Designing a minibinder against a NusG family protein

The target is a NusG family transcription termination/antitermination protein from an unclassified Bradyrhizobium, and the sequence here may represent one domain of it.

Target sequence: MKPLSTAPLPDPQLVRKTRSQLFREAEIAVAEMTKRFDVSKLRNAEIVEGELAKWYVVEVYASEQHDVAVELAKHRFGVYVPVISETVILRGRKIDRRIPLLSGYVFVFMWFNDRHWRWISDTPGVVSILGWIDDREIHRVRFEESCEQLSAEDRRKVEQRVLSKLHKRAGSSRRKKRRSKKGNLKTQEAA

The site spans an exposed strand, the helix that follows it, nearby loops and a helix further along the chain. The binder is an 85-residue miniprotein that meets it with helices, loops and a short strand.

Starting binder: QSEEEAVDYLLYIGVKAAEKLMPGVDPGVLFEGYEDLPPEEYYGEEFAEEEVVVTEEVRQRVLNRVRHPFMREFLLFYLYVIVPR

A model of the two together, with the target as the first chain:
């Protein structure tokens, strides 16, 4: 991954909106978050790690990536699949394509709970939920998406960074808590 | 300076969202530097059509001033899912 530059870079995530537009969009965001969770229970509970929304990295089969993203979006998960332009030369002509920056991955913004975990894991095309990453890493991915013309090498570097920054404990630990180890071990001796 | 005005406005938006999401909670608990925001009159109707430029730097500065985890998650959703449309 290249350093971000010694010169000012254009900011392709630059958004120009009026104050009133931004305010209305905040009202939309409030409504969407309220639908996803019982906000009164969240406000009354202590703030705990695993209860907060995070960006989860969901591994999918590459051929299913679009369909997984669409399906998860139907269930009001925050879904992000970065895409870029790729220029290829076909019979002497330049053709632009829209390709995923990170083939085989879908970013999902959600509050972790067992229902969400199971729903995502059972979605056709999902391989696993790898973990979550910090918001600064999502910002970095959005910045790389904005560069548009990334080589295959650059795309591999983005992927490697995302994988190196995973926090892997979030996705699977709740299911493991349901089962007592003693129950499994004692049946061994009877057999 | 327009960058600081954008940060201040987005923080103000966070405060208004918190009034709905976390009613009764003091904004100073939720956000760093809340007491330094301009008076509410600066965000009134006569300025509603003023343009705000939201850059990645602005987003980062807003997120760095959020003290409460729930409001941080709200602003992440707002700044990275809703606003970029």
């Amino acid at each position: 991954m290249k350093p971000l530059s010694t010169a000012p870079l254009p900011d392709p995530q630059l958004v120009r909106k009026t104050r009133s537009q931004l305010f209305r969009e905040a009202e939309i965001a409030v409504a969407e978050m309220t639908k996803r969770f019982d906000v009164s229970k969240l406000r009354n509970a202590e703030i705990v790690e695993g209860e907060l929304a995070k960006w989860y990295v969901v591994e999918v089969y590459a051929s299913e990536q679009h369909d997984v993203a669409v399906e998860l979006a139907k269930h009001r998960f925050g879904v992000y699949v970065p895409v870029i332009s790729e220029t290829v030369i076909l019979r002497g002509r330049k053709i632009d394509r829209r390709i995923p920056l990170l083939s085989g991955y879908v970013f999902v913004f959600m509050w972790f709970n067992d229902r969400h975990w199971r729903w995502i894991s059972d979605t056709p095309g999902v391989v696993s939920i790898l973990g979550w990453i910090d918001d600064r890493e999502i910002h970095r991915v959005r910045f790389e998406e904005s560069c548009e013309q990334l080589s295959a090498e650059d795309r591999r570097k983005v992927e490697q960074r995302v994988l190196s920054k995973l926090h892997k404990r979030a996705g699977s630990s709740r299911r493991k808590k349901r089962r007592s180890k003693k129950g499994n071990l004692k049946t061994q001796e009877a057999a | 300076q327009s960058e600081e005005e954008a940060v201040d406005y987005l923080l103000y938006i966070g405060v208004k969202a918190a009034e709905k999401l976390m009613p009764g909670v003091d904004p100073g608990v939720l956000f760093e530097g809340y007491e330094d925001l301009p008076p509410e009159e600066y965000y009134g109707e006569e300025f509603a059509e003023e343009e705000v430029v939201v850059t990645e730097e602005v987003r980062q500065r807003v997120l760095n001033r959020v003290r409460h985890p729930f409001m941080r998650e709200f602003l992440l959703f707002y700044l990275y899912v809703i606003v970029p449309r």

All structures and binding effects here are computed predictions, not laboratory measurements. Each candidate makes substitutions in the working design, the best binder so far, and is compared with it.

Candidate 1. What follows from R to N at position 72, in the binder's third helix, where arginine forms a salt bridge with target D135? Prediction: binding is essentially unchanged. N72 finds no lasting partner, so the bridge seems dispensable in this design. The starting binder remains the working design.

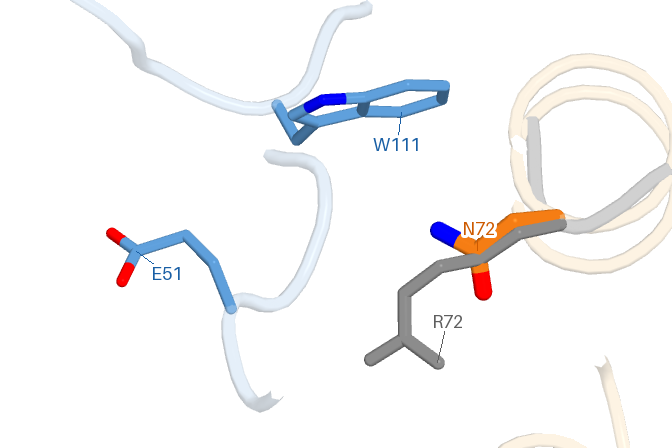
R to N at position 72 near target E51 and W111, with the old side chain in gray, the new one in orange and target residues in blue. The close-ups each come from a single predicted structure, whose polar contacts are dashed; only those that persist from model to model count as bonds in the text.

Candidate 2. What about R to Y at position 59, Y to Q at position 80 and I to K at position 82? R59, in the second helix, hydrogen-bonds to the backbone of target Q13. In the third helix, Y80 rests against target H139, and I82 against target E25 and A29. Prediction: a large loss. None of the replacements holds a contact, and the binder shifts. Giving up these supports together probably matters, though their shares are unknown.

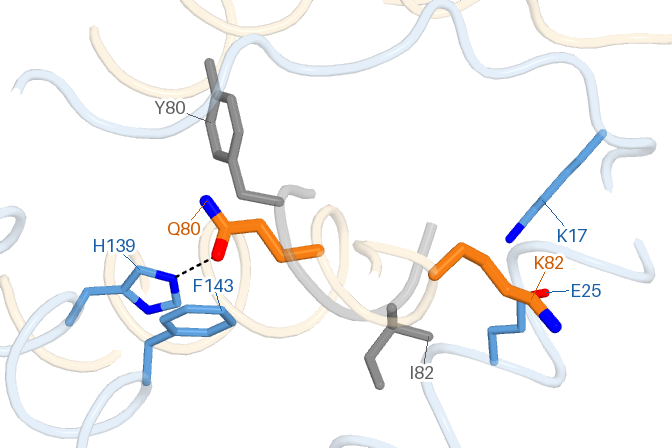
I to K at position 82 and Y to Q at position 80, with target K17, E25, H139 and F143.

Candidate 3. How does the binder respond to P to Y at position 23, R to H at position 59 and F to V at position 70? Loop residue P23 touches target R43, R59 bonds to target Q13, and F70, in the third helix, nestles among target M33, V39, L42 and W111. Prediction: it binds more weakly. The binder moves, Y23 and H59 are left without partners, and V70 reaches only V39 and L42. An underfilled hydrophobic patch is one plausible cause.

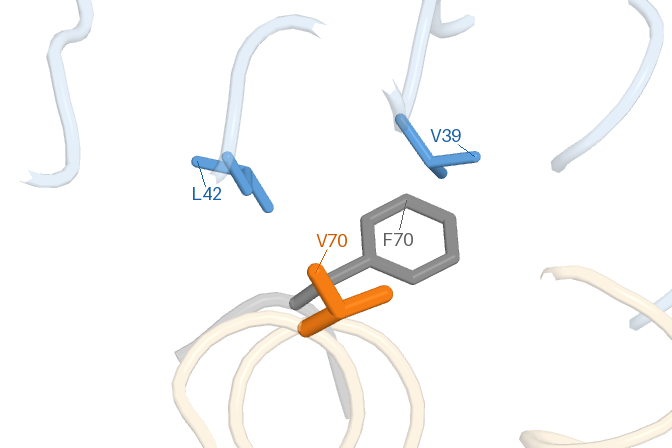
F to V at position 70, with target V39 and L42.

Candidate 4. What comes of E to Y at position 51, Q to S at position 60 and I to R at position 82? The binder's strand residue E51 forms a salt bridge with target R16, Q60 in the second helix has no regular partner, and I82 touches target E25 and A29. Prediction: little change, so the working design stands. Y51 lies along target R16, K17 and T18, while S60 stays unengaged. R82 keeps isoleucine's neighbors, reaches target I28 and forms salt bridges with target E25 and E32. Gains and losses may cancel.

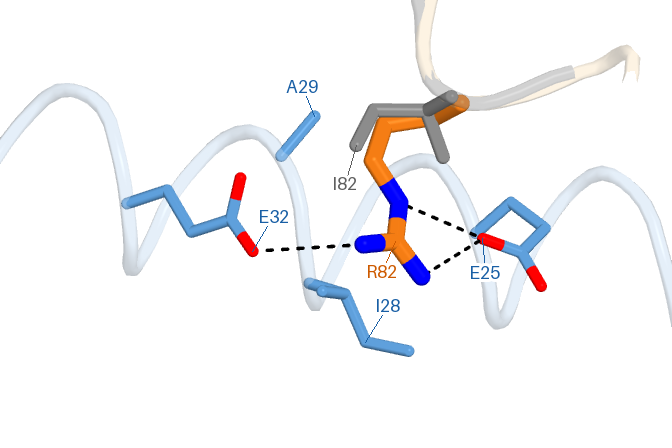
I to R at position 82, with target E25, I28, A29 and E32.

Candidate 5. What is the effect of Y to D at position 43, a binder loop residue that leans on target R19? Prediction: binding stays about the same, and the substitution is not kept. D43 does not pair with the arginine despite its opposite charge, and binder Y42 loses its backbone bond to R19. These contacts appear to add little here.

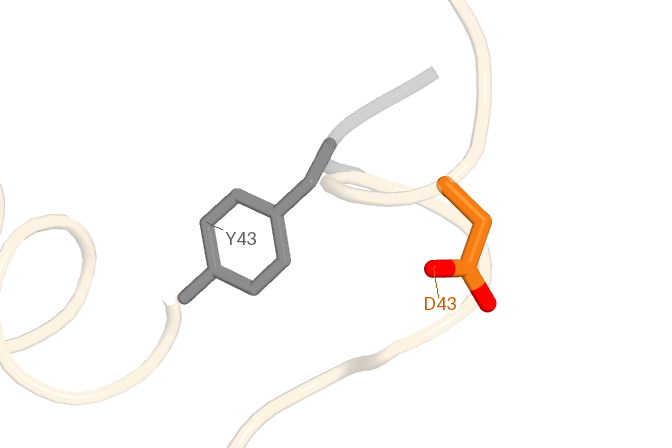
Y to D at position 43, with no target residue near enough to be drawn.

Candidate 6. What happens with L to I at position 10, A to R at position 17 and E to D at position 56? In the first helix, L10 grazes target L22 and A17 grazes target V30. In the second, E56 brushes target Q13. Prediction: binding is improved, and this becomes the working design. I10 has no persistent contact, D56 touches target P12, and R17 lies over target A26 and forms a salt bridge with E27. Binder N64 and R67 also engage the target loop at E51 and I47, respectively. The new charge pair is a plausible contributor, but this candidate cannot separate the substitutions.

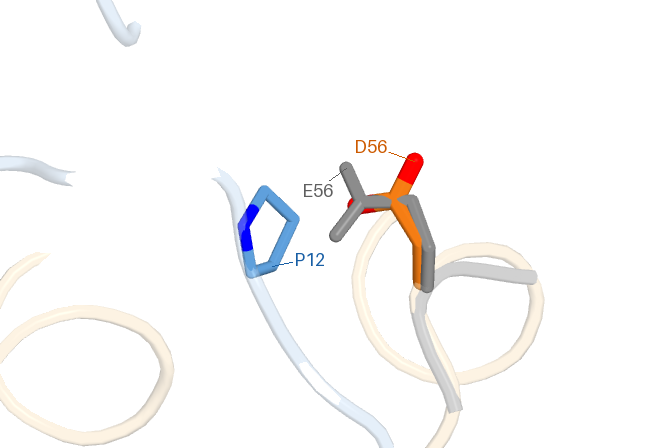
E to D at position 56, with target P12.

Candidate 7. What about Y to L at position 12, V to L at position 54 and R to N at position 72? Y12, in the first helix, touches target F23, and strand residue V54 pairs with the backbone of target V15. R72 now bonds to the backbones of target G50 and A53, rests on F109 and bridges to D135. Prediction: the candidate binds much more weakly. L54 keeps the backbone pairing, but L12 and N72 lose their contacts. Asparagine was tolerated in candidate 1, so either R72 matters more in this setting or the other substitutions are responsible.

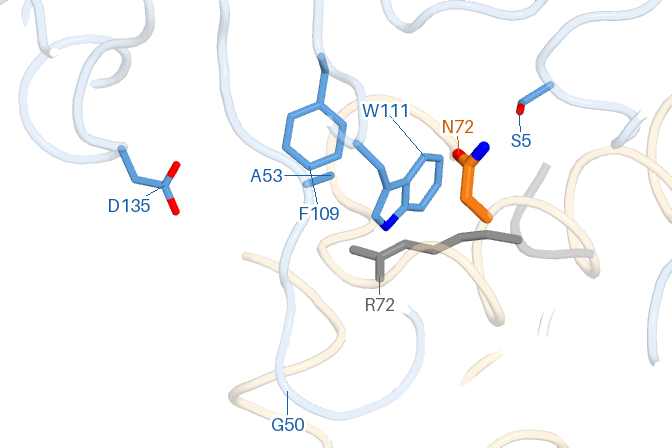
R to N at position 72, with target residues including G50, A53, F109 and D135.

Candidate 8. How do L to A at position 21, R to M at position 72 and V to Y at position 83 play out? L21, in the first helix, touches target V30 and bonds to R43 through its backbone. R72 links target G50, A53, F109 and D135. V83, in the binder's tail, sits against target V15 and L22, with a backbone bond to K17. Prediction: a large loss. No reliable binding arrangement emerges, so contacts cannot explain the result.

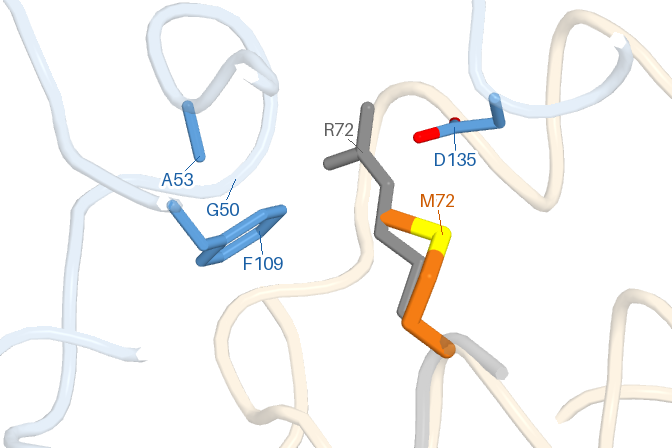
R to M at position 72, overlaid on the working design's complex, with target G50, A53, F109 and D135.

Candidate 9. What does A to E at position 48 do, in a binder loop whose backbone bonds to target R19 and S20? Prediction: it sharply diminishes binding. E48 keeps the backbone pairing but loses an additional bond to S20, and gains no salt bridge with R19. The contact changes are modest for such a loss; a larger, charged side chain may suit this close-fitting loop poorly.

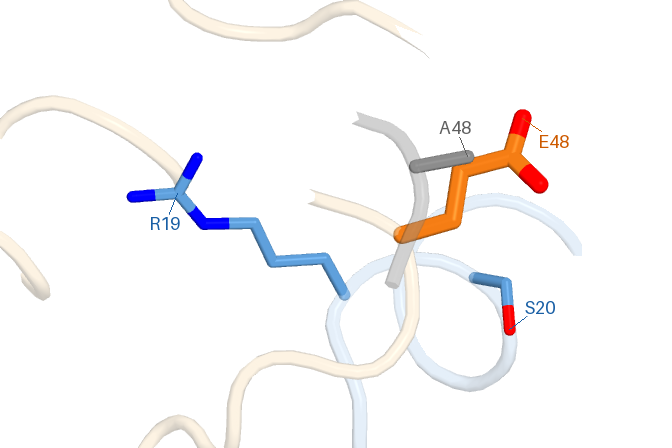
A to E at position 48, with target R19 and S20.

Candidate 10. What follows from F to H at position 77, where the third helix sets a ring among target A29, E32, M33, F37 and H139? Prediction: the effect is negative. H77 hydrogen-bonds to target E32 and still touches A29 and M33, but lets go of F37 and H139. The polar bond probably cannot repay the lost hydrophobic packing.

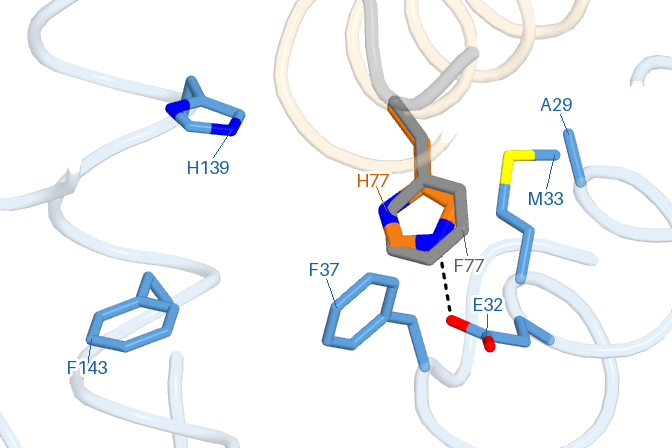
F to H at position 77, with target A29, E32, M33, F37, H139 and F143.

Candidate 11. How about Y to I at position 9, in the first helix, where tyrosine lies against target R19 and hydrogen-bonds to its backbone? Prediction: binding is greatly reduced. I9 still touches R19, but its side chain cannot form a hydrogen bond, and neighboring contacts rearrange. Losing both the ring and its hydroxyl likely loosens this part of the interface.

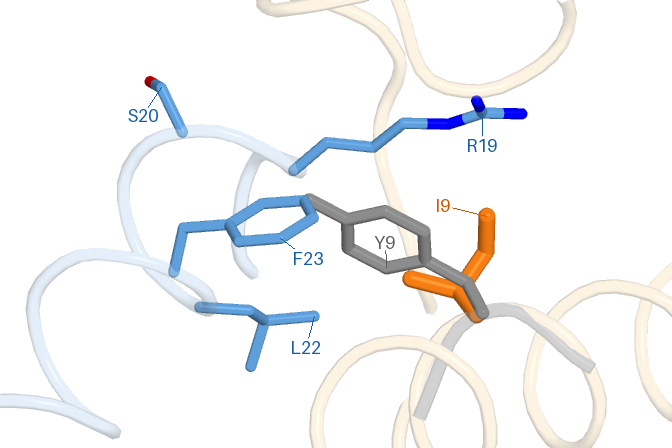
Y to I at position 9, with target R19, S20, L22 and F23.

Candidate 12. What results from R to Y at position 17, E to K at position 51 and V to I at position 81? R17 touches target A26 and pairs with E27, binder E51 pairs with target R16, and V81, in the third helix, touches target F143. Prediction: no appreciable change, and the working design stays. Y17 spreads over target F23, A26, E27 and V30 and hydrogen-bonds to E27. K51 trades target R16 for T18, and I81 still meets F143. Tyrosine's broad contact may offset the missing salt bridges.

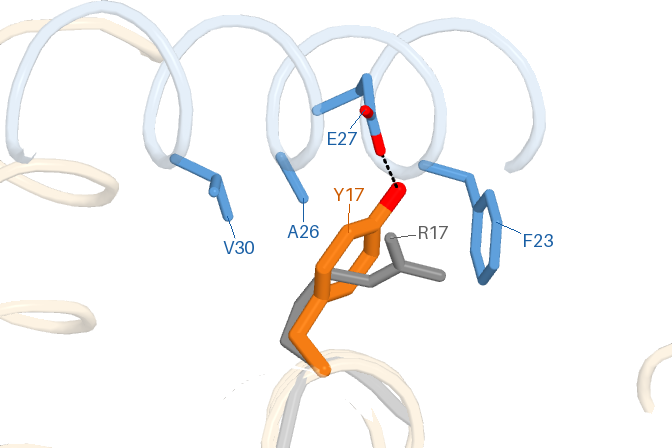
R to Y at position 17, with target F23, A26, E27 and V30.

Candidate 13. What about Y to W at position 9, replacing the tyrosine that rests on target R19 and bonds to its backbone? Prediction: the design binds more weakly, though the loss is smaller than with isoleucine. W9 keeps the bond and also reaches target L22 and F23, but binder Y12 and Y43 lose their contacts. The bond probably helps, while the larger ring may crowd its neighbors.

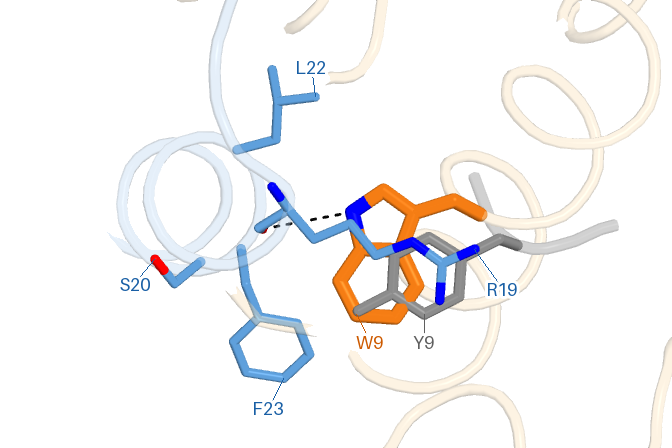
Y to W at position 9, with target R19, S20, L22 and F23.

Candidate 14. What happens with R to A at position 17, which returns the residue touching target A26 and E27 to its starting identity? Prediction: a loss. Alanine only skims target V30, and binder N64 and R67 lose backbone bonds to the target loop. This isolates R17 as a contributor to candidate 6's predicted gain, probably because it can reach the target helix and bond to E27.

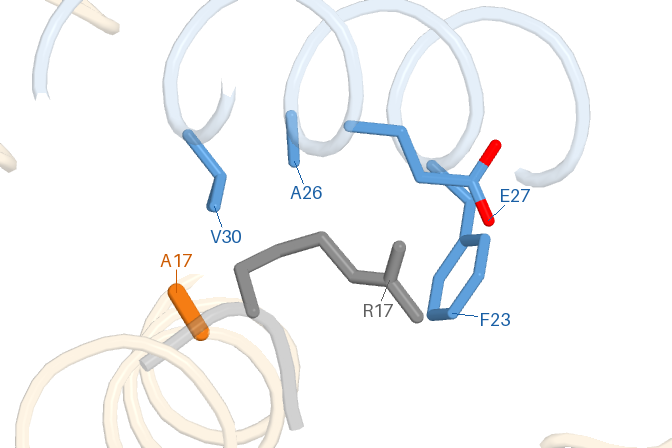
R to A at position 17, with target F23, A26, E27 and V30.

Candidate 15. How does E to T at position 32 fare, in a binder loop where glutamate sits near the similarly charged target E49? Prediction: it diminishes binding. T32 has no stable partner, and binder N64, R67 and H68 lose contacts with the target loop. Local contacts do not explain this, since removing repulsion would ordinarily help; the glutamate may support the binder's own shape.

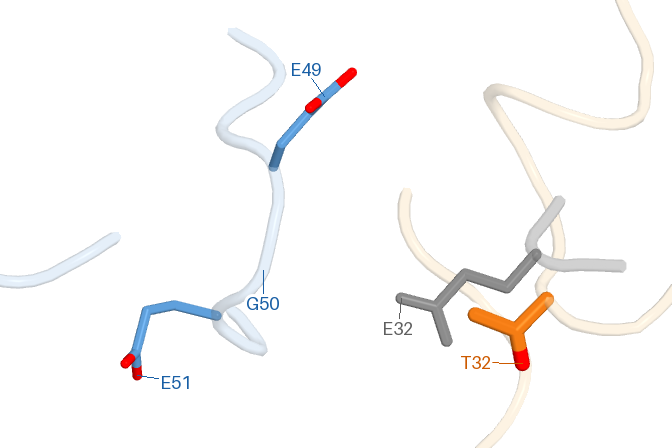
E to T at position 32, with target E49, G50 and E51.

Candidate 16. What comes of R to K at position 17, R to N at position 67 and H to F at position 68? R17 pairs with target E27. In a binder loop, R67 touches target I47 and V48 and pairs with the V48 backbone, while H68 rests on target R43, A45 and I47 and bonds to the R43 and A45 backbones. Prediction: the effect is strongly negative. K17 preserves the salt bridge, but N67 only grazes target L52 and W111, and F68 touches R43 and I47 without hydrogen bonds. The lost loop bonds are the likelier cause, though no substitution is isolated.

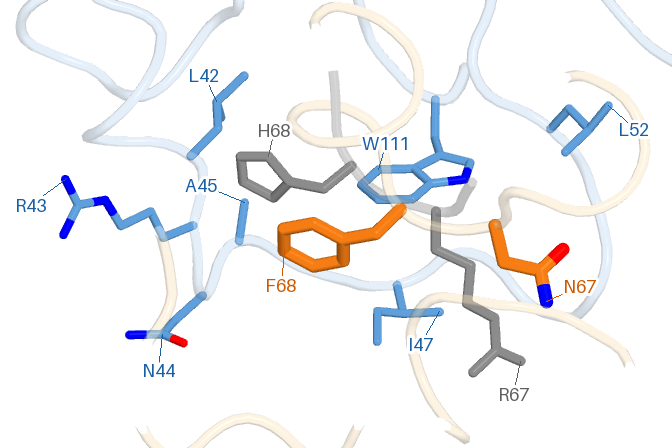
H to F at position 68 and R to N at position 67, with target residues including R43, A45, I47, L52 and W111.

Candidate 17. What does V to T at position 81 do, where valine touches target F143? Prediction: it boosts binding and is carried forward. T81 keeps that contact and adds a hydrogen bond to target H139. Threonine has nearly valine's shape, so it likely supplies a polar partner without disturbing the fit.

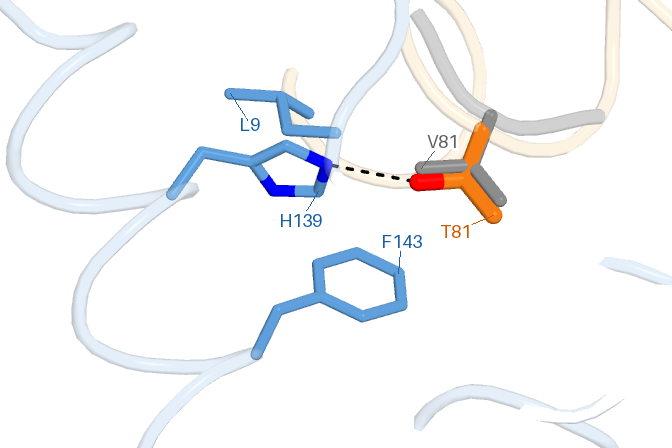
V to T at position 81, with target L9, H139 and F143.

Candidate 17 is the best design overall and is predicted to bind much more tightly than the start. It carries L to I at position 10, A to R at position 17, E to D at position 56 and V to T at position 81.

Final binder: QSEEEAVDYILYIGVKRAEKLMPGVDPGVLFEGYEDLPPEEYYGEEFAEEEVVVTDEVRQRVLNRVRHPFMREFLLFYLYTIVPR

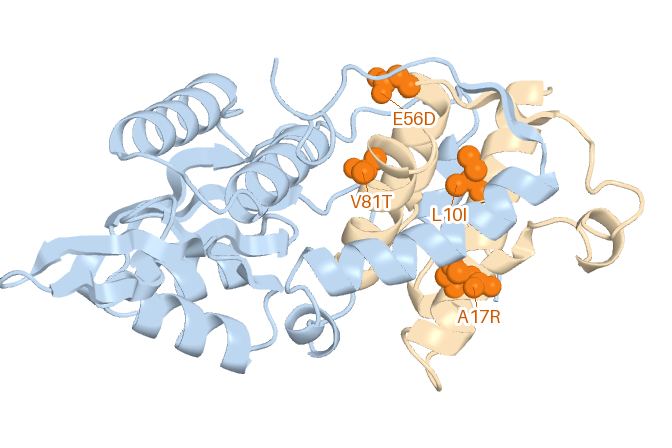
The final complex, with the target in pale blue, the binder in pale orange and side chains that differ from the start as orange spheres.

What does this target want? The modelled interface rests on backbone pairing between binder positions 48 to 54 and target V15 to S20, together with hydrophobic packing along the target helix from L22 to M33. The predictions favor a small alanine at binder position 48, tyrosine at 9 beside target R19, and phenylalanine at 77 among target A29, M33 and F37. At 17 they favor a long side chain that bonds to target E27: arginine, or possibly tyrosine. At 81 they favor threonine, which serves both target H139 and F143.

Evidence from combined substitutions more tentatively supports keeping binder R59, F70 and the R67, H68 and R72 group that grips the target's loops. Binder positions 43 and 51 look more forgiving. The predictions argue against glutamate at 48, isoleucine or tryptophan at 9, histidine at 77 and alanine at 17, and against swapping binder E32 for threonine simply because it sits near a like charge.